# Mutating a minibinder against a PemK/MazF family toxin

Target, a type II toxin-antitoxin system PemK/MazF family toxin from Burkholderia pyrrocinia: MTGSQPHLHVVLSNPIAVVNKGKRPCVVVVNFSSIKGTRFDDLTCVFSPQDHRYFRHKSFVFYAMADVEFADAVMQNVSTGIWPQDADFTAGQISRIKAGLLVSQATPTYISSLPI

Starting minibinder, 92 residues: DDDEDDDDEDDLLELIDREFRSLMGGDKDDDPDRPVMLYISPRKYIERMAKAMLREFLKKGKNVDDEDDFRELLEELVDYIRDDLGDSDDFQ

In silico complex, binder last:
Amino acid sequence: MTGSQPHLHVVLSNPIAVVNKGKRPCVVVVNFSSIKGTRFDDLTCVFSPQDHRYFRHKSFVFYAMADVEFADAVMQNVSTGIWPQDADFTAGQISRIKAGLLVSQATPTYISSLPI
Amino acid sequence: DDDEDDDDEDDLLELIDREFRSLMGGDKDDDPDRPVMLYISPRKYIERMAKAMLREFLKKGKNVDDEDDFRELLEELVDYIRDDLGDSDDFQ
């Protein structure tokens, strides 16, 4: 590997103003981790390899890592190819991911309070 | 200390929202929350992981100004990163 293993994120919002992140619009992002048997495992929203080719093992949405990214930085990295876009969760899968953002006890309060 | 930056923020939000939907959203105006899937760099991933672990650490009443607590945080972070990246890579 070339020392840069990309990690799949899902952008769950359009650009929004976030009070504690300065004045640049942000988007909400979440990512995934394989189920490891650690205290960080979160079974709120789980996927398996048959659900999407990204998953090599049973994986969970890592809501504890939910955060915002500056929308302009996302666009710049996407347009330059640094952050490749990828294929399609279904609408149902996306709905599960968004719903889990409010269900998981791991989701940071500053994220679960945003108008998504 | 004037509010001139507020006008720039509103213009920036409108511009960014329009450009973001054009670049990222597949079907334009039909789904303003259209999810976009990105492969984000390892640097950003590690930054987010560190923030998440710090939050959980502080919830336990730990104090990052305490050297023993800070060391514990760093060791846990390194252990999780190592496990998450796996042992099968030849990325060196």

The binder's strand pairs with the target's backbone at H7, H9 and V11. Its first helix lies against a hydrophobic patch around target P15, V27 and M75, while its other two helices reach toward target M65, E69 and F40. All structures and binding effects here are predicted by computation, not measured in a laboratory.

Each step mutates the template, meaning the best design so far, and is compared with it.

## Step 1: M53R

What happens when a methionine in the binder's second helix becomes arginine?

Result: M53R is computed to be favorable and enters the template. The methionine packs against target F40, whereas the arginine hydrogen-bonds to the backbone of target A64. A long hydrogen-bond donor seems to suit this spot, even though binder D33 loses its salt bridge to target K98.

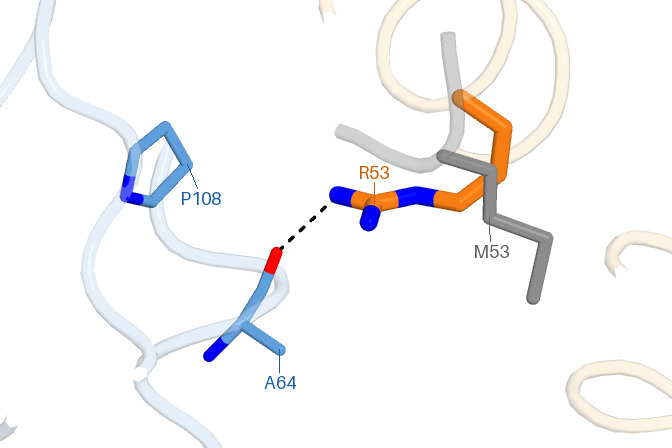
M53R near target A64 and P108, with the old binder overlaid on the new pose, the old side chain gray, the new one orange and target residues blue. In every panel, a dashed line is a polar contact in that particular model; the description keeps to bonds found in a majority of the models.

## Step 2: M24I/K44R/Y80E

How does one mutation in each helix affect the design?

Result: The trio is predicted to destabilize the complex and is dropped. Binder I24 still meets hydrophobic residues, and R44 keeps the salt bridge to target E69. Binder Y80 covers target F40, F62, A64 and M65, but glutamate reaches only F40. Losing that ring is a plausible cause, though no mutation is tested alone.

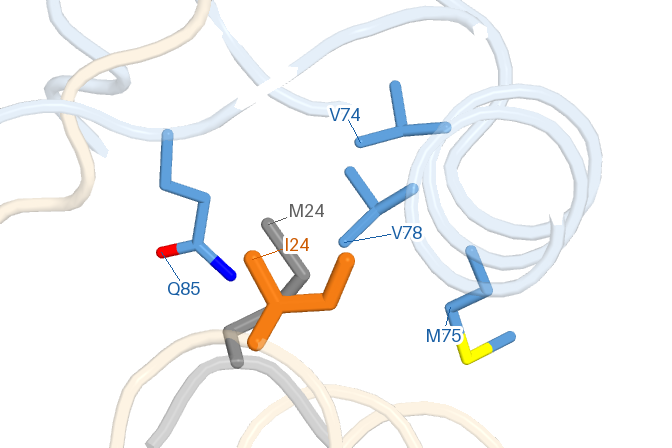
M24I beside target V74, M75, V78 and Q85.

## Step 3: L23V/Y39P/D89A

What follows from a smaller side chain in the first helix, a proline in the strand and an alanine near the C-terminus?

Result: Together they are computed to be strongly unfavorable, so the template stays. The pose shifts. Binder Y39 touches five target residues and hydrogen-bonds to P84 and D86, while proline touches only target W83. Binder V23 stays against target M75 and S79, and D89 has little contact to lose. Proline is the likeliest cause, but this step cannot separate the three.

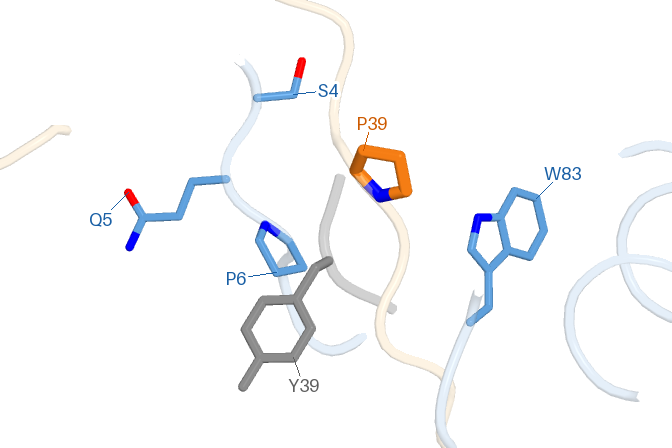
Y39P near target S4, Q5, P6 and W83, with the old binder overlaid on the new pose.

## Step 4: F91V

What does valine do in place of phenylalanine in the binder's tail?

Result: F91V is predicted to destabilize the complex severely and is discarded. In the template, the ring nestles among target F32, S33, S34, Y54, F55 and S59. The variant has no reliable pose, perhaps because valine cannot supply the broad aromatic surface this pocket favors.

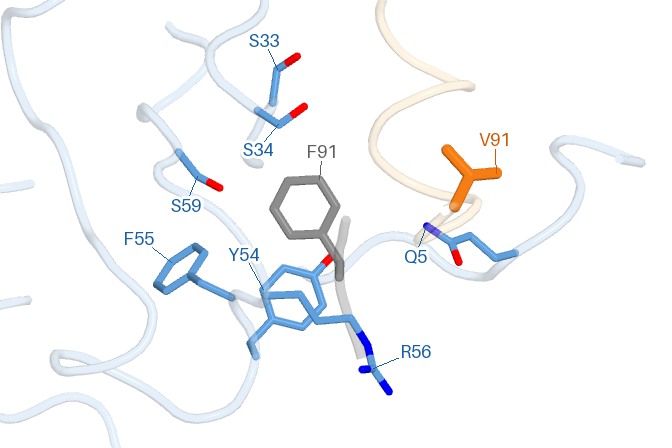
F91V, overlaid on the earlier pose, near target S33, S34, Y54, F55 and S59.

## Step 5: F20I

How does isoleucine compare with phenylalanine in the first helix?

Result: The swap is computed to be highly unfavorable and is not kept. Binder F20 spans target V11, P15, V27, A71, V74 and M75. With isoleucine, the binder cannot be placed with confidence. Hydrophobicity alone seems insufficient, and the patch probably needs a ring's reach.

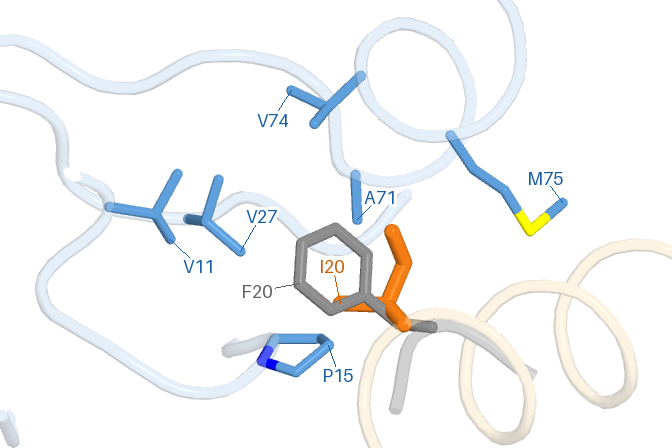
F20I among target V11, P15, V27, A71, V74 and M75.

## Step 6: R34V/V36L/L38I

What comes of placing different aliphatic residues in and just before the strand?

Result: These mutations are predicted to stabilize the complex, and all three join the template. Binder L36 and I38 preserve the backbone bonds to target V11 and H9, and the longer L36 also reaches target Q85. Position 34 has no lasting contact before or after. Better packing along an intact strand may help, but the credit cannot be divided.

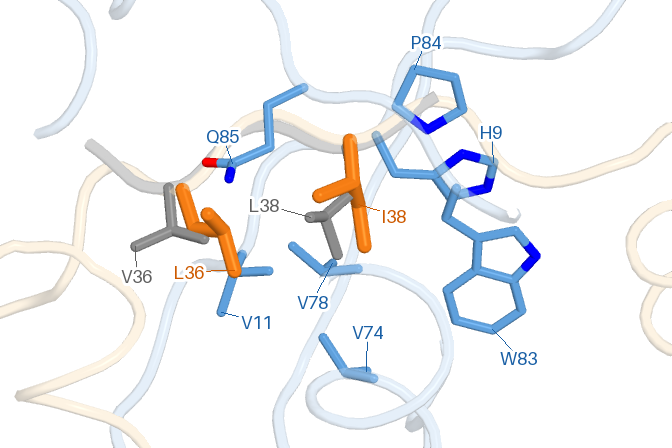
V36L and L38I near target H9, V11, W83 and Q85.

## Step 7: K60R/F91R

What is the effect of arginines in the second helix and the tail?

Result: The pair is computed to be very unfavorable and is set aside. No dependable pose emerges. Binder K60 has no steady contact in the template, while F91 occupies the pocket at target F32, Y54 and F55, so suspicion falls on F91R.

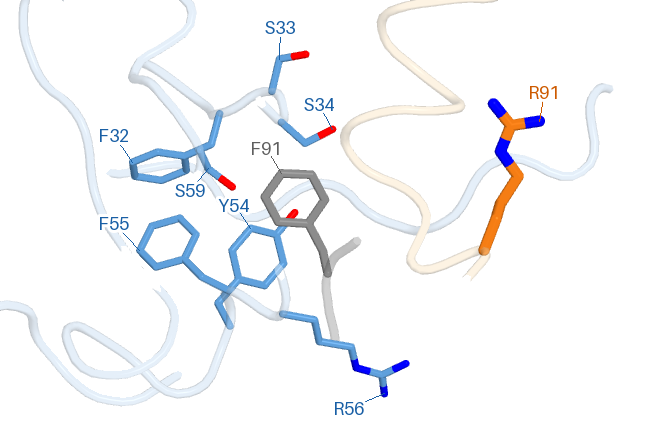
F91R, overlaid on the earlier pose, near target F32, S33, S34, Y54 and F55.

## Step 8: F91R

How does the tail arginine fare alone?

Result: F91R is predicted to destabilize the complex greatly, and the template stands. The arginine leaves the pocket and only grazes target R56, while binder D90 loses its hydrogen bond to target S34. A flexible, charged side chain appears unable to anchor the tail as the ring does.

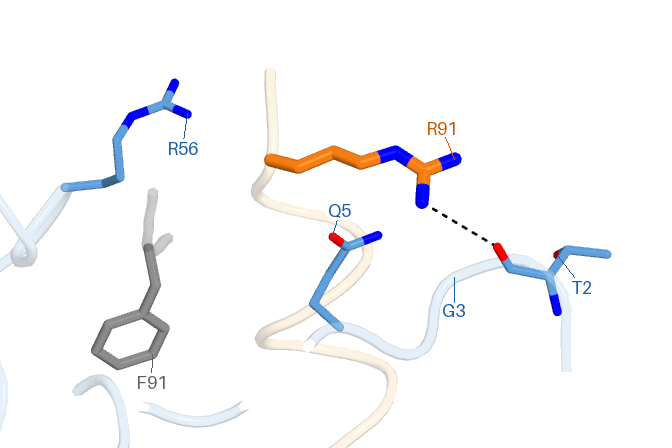
F91R near target T2, G3, Q5 and R56, with the old binder overlaid on the new pose.

## Step 9: D33W/L36N/R48I

What if two charged residues become hydrophobic and a strand leucine becomes polar?

Result: The combination is computed to be sharply unfavorable and is dropped. It yields no trustworthy pose. In the template, binder D33 and R48 form salt bridges with target K98 and E69, and binder L36 packs against target V11. The new side chains cannot form those bridges, and asparagine is a poor partner for valine. Any of these could contribute.

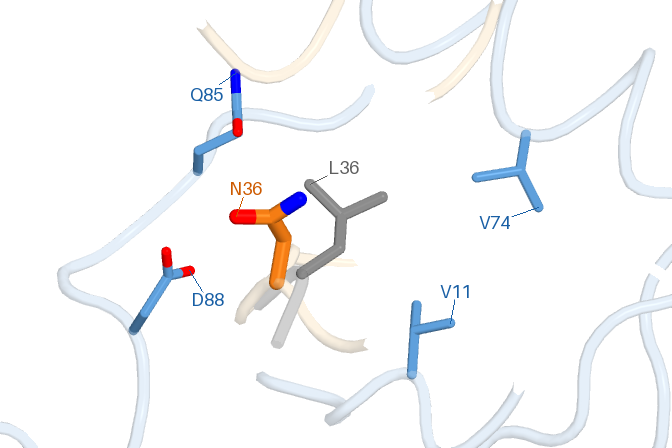
L36N near target V11, V74, Q85 and D88.

## Step 10: A52S/F91R

What happens when a serine in the second helix accompanies the tail arginine?

Result: A large destabilization of the complex is predicted, so neither is kept. Binder S52 gains a hydrogen bond to the backbone of target A64. However, binder R91 finds no steady partner, and D90 lets go of target S34 and R56. The new bond apparently cannot offset the vacated pocket.

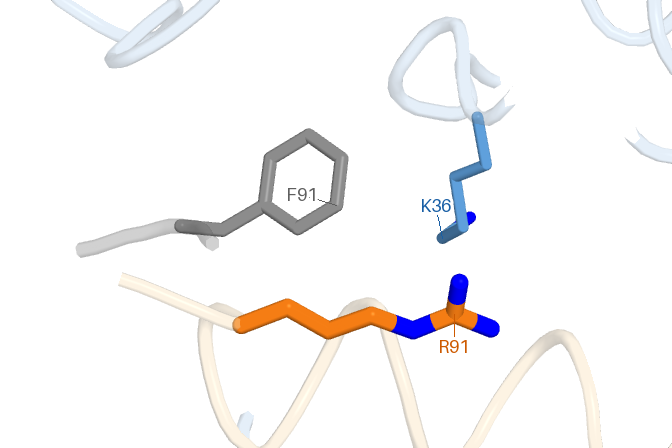
F91R near target K36, with the old binder overlaid on the new pose.

## Step 11: D84K/D90E

What follows when one aspartate reverses its charge and another lengthens?

Result: This pair is computed to be strongly unfavorable and is discarded. The binder's placement becomes uncertain. In the template, binder D84 hydrogen-bonds to target S4 and H7, and D90 in the tail bonds to target S34 and the backbone of R56 and H57. Both sites may prefer a short acceptor, but neither mutation is isolated.

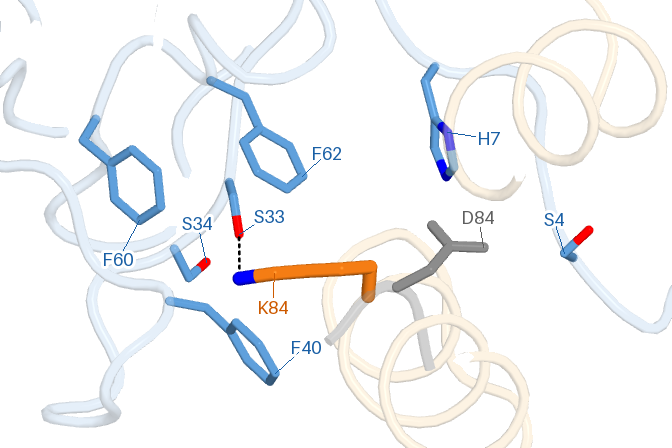
D84K near target S4, H7, S33, S34 and F40.

## Step 12: P32S

How does serine compare with proline in the loop before the strand?

Result: P32S is computed to be roughly neutral, and the template keeps proline. That residue only brushes target N14, and serine makes no lasting contact, so the side chain seems to matter little.

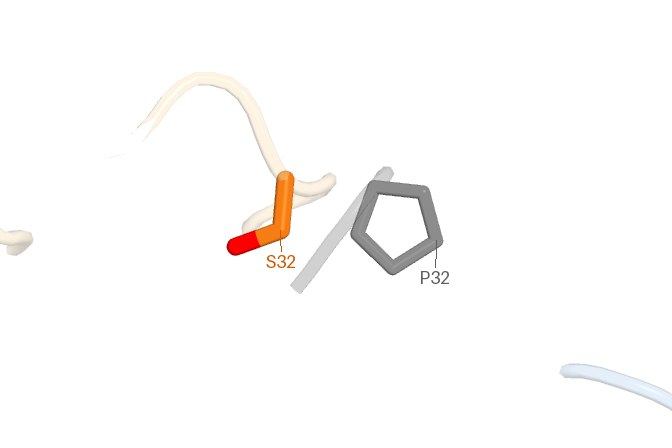
P32S, with no target residue close enough to draw.

## Step 13: D17N/F20Y

What do an amide and a ring hydroxyl do in the first helix?

Result: The pair is predicted to stabilize the complex and becomes part of the template. Binder N17 adds a hydrogen bond to the backbone of target P15, probably through an amide donor that aspartate lacks. Binder Y20 keeps a ring against target P15, V27, V74 and M75, though it loses V11 and A71. The gain cannot be assigned to either alone.

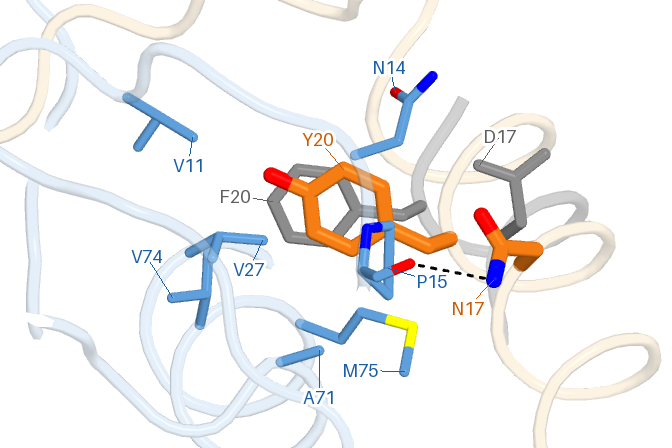
D17N and F20Y near target N14, P15, V27, V74 and M75.

## Step 14: P35T/I40M

What is the effect of mutations at both ends of the strand?

Result: They are computed to be unfavorable and are not adopted. Binder T35 adds contact with target L12, and M40 reaches target V29 and E69. Meanwhile, binder Y45 loses its hold on target H9 and N31, so the extra reach may disturb neighboring contacts.

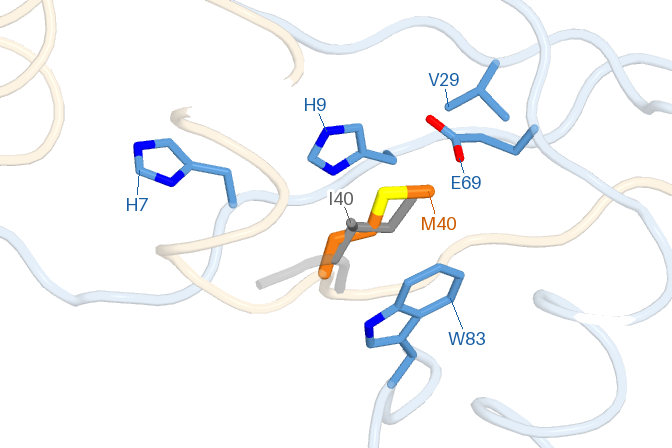
I40M among target H7, H9, V29, E69 and W83.

## Step 15: I40M

How does this methionine behave by itself?

Result: I40M is predicted to destabilize the complex markedly and is dropped. It keeps the backbone bond to target H7 and adds V29, while binder Y20 and L23 lose target V74 and M75, respectively. Beta-branched isoleucine may support the strand better. The contacts do not explain why the penalty is larger without P35T.

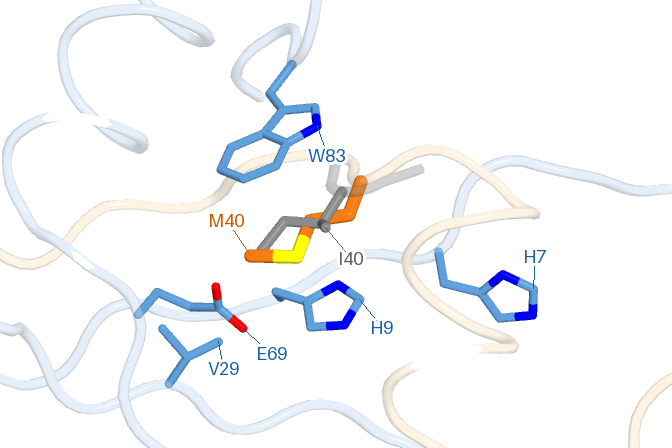
I40M alone, beside target H7, H9, V29, E69 and W83.

## Step 16: Y39P

What does the strand proline do on its own?

Result: Y39P is computed to be highly unfavorable, leaving the template unchanged. Packing against target P6, L8 and Y54 disappears, along with the hydrogen bonds to P84 and D86, and only target W83 is touched. Proline lacks both the aromatic ring and a backbone NH, which probably explains the loss.

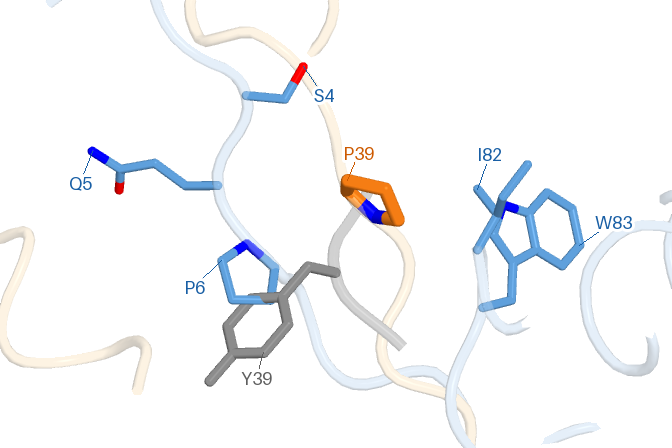
Y39P near target S4, Q5, P6, I82 and W83, with the old binder overlaid on the new pose.

## The final design

The best design comes from step 13 and carries D17N/F20Y/R34V/V36L/L38I/M53R. It is computed to be far more favorable than the start, with a confidently predicted interface.

Final sequence: DDDEDDDDEDDLLELINREYRSLMGGDKDDDPDVPLMIYISPRKYIERMAKARLREFLKKGKNVDDEDDFRELLEELVDYIRDDLGDSDDFQ

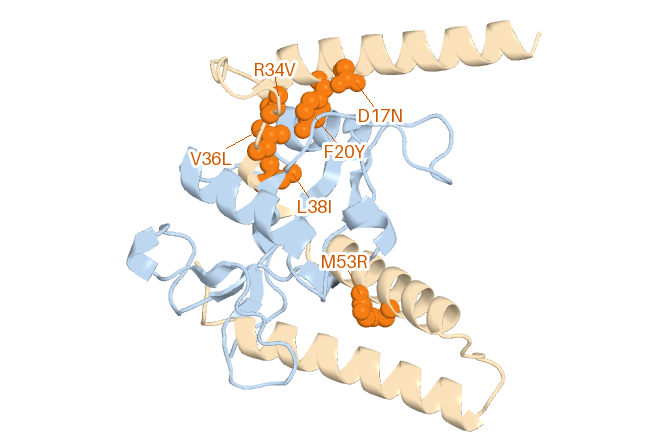
The final complex, with the target pale blue, the binder pale orange and side chains that differ from the start as orange spheres.

## What this target wants from a binder

The predictions favor an unbroken binder strand at positions 36 to 40, paired with target H7, H9 and V11. It does best with aliphatic residues at 36 and 38, tyrosine at 39 and isoleucine at 40.

They also favor aromatic anchors on either side: phenylalanine or tyrosine at binder position 20 against target P15, V27 and M75, and phenylalanine at 91 beside target F32, Y54 and F55. Arginine at binder position 53 suits the backbone of target A64. Binder N17, R48, Y80, D84 and D90 also look useful, although the evidence comes only from combined mutations.

The clearest things to avoid in the binder are proline at 39, methionine at 40 and loss of the ring at 20 or 91, each predicted to destabilize the complex even as a single mutation.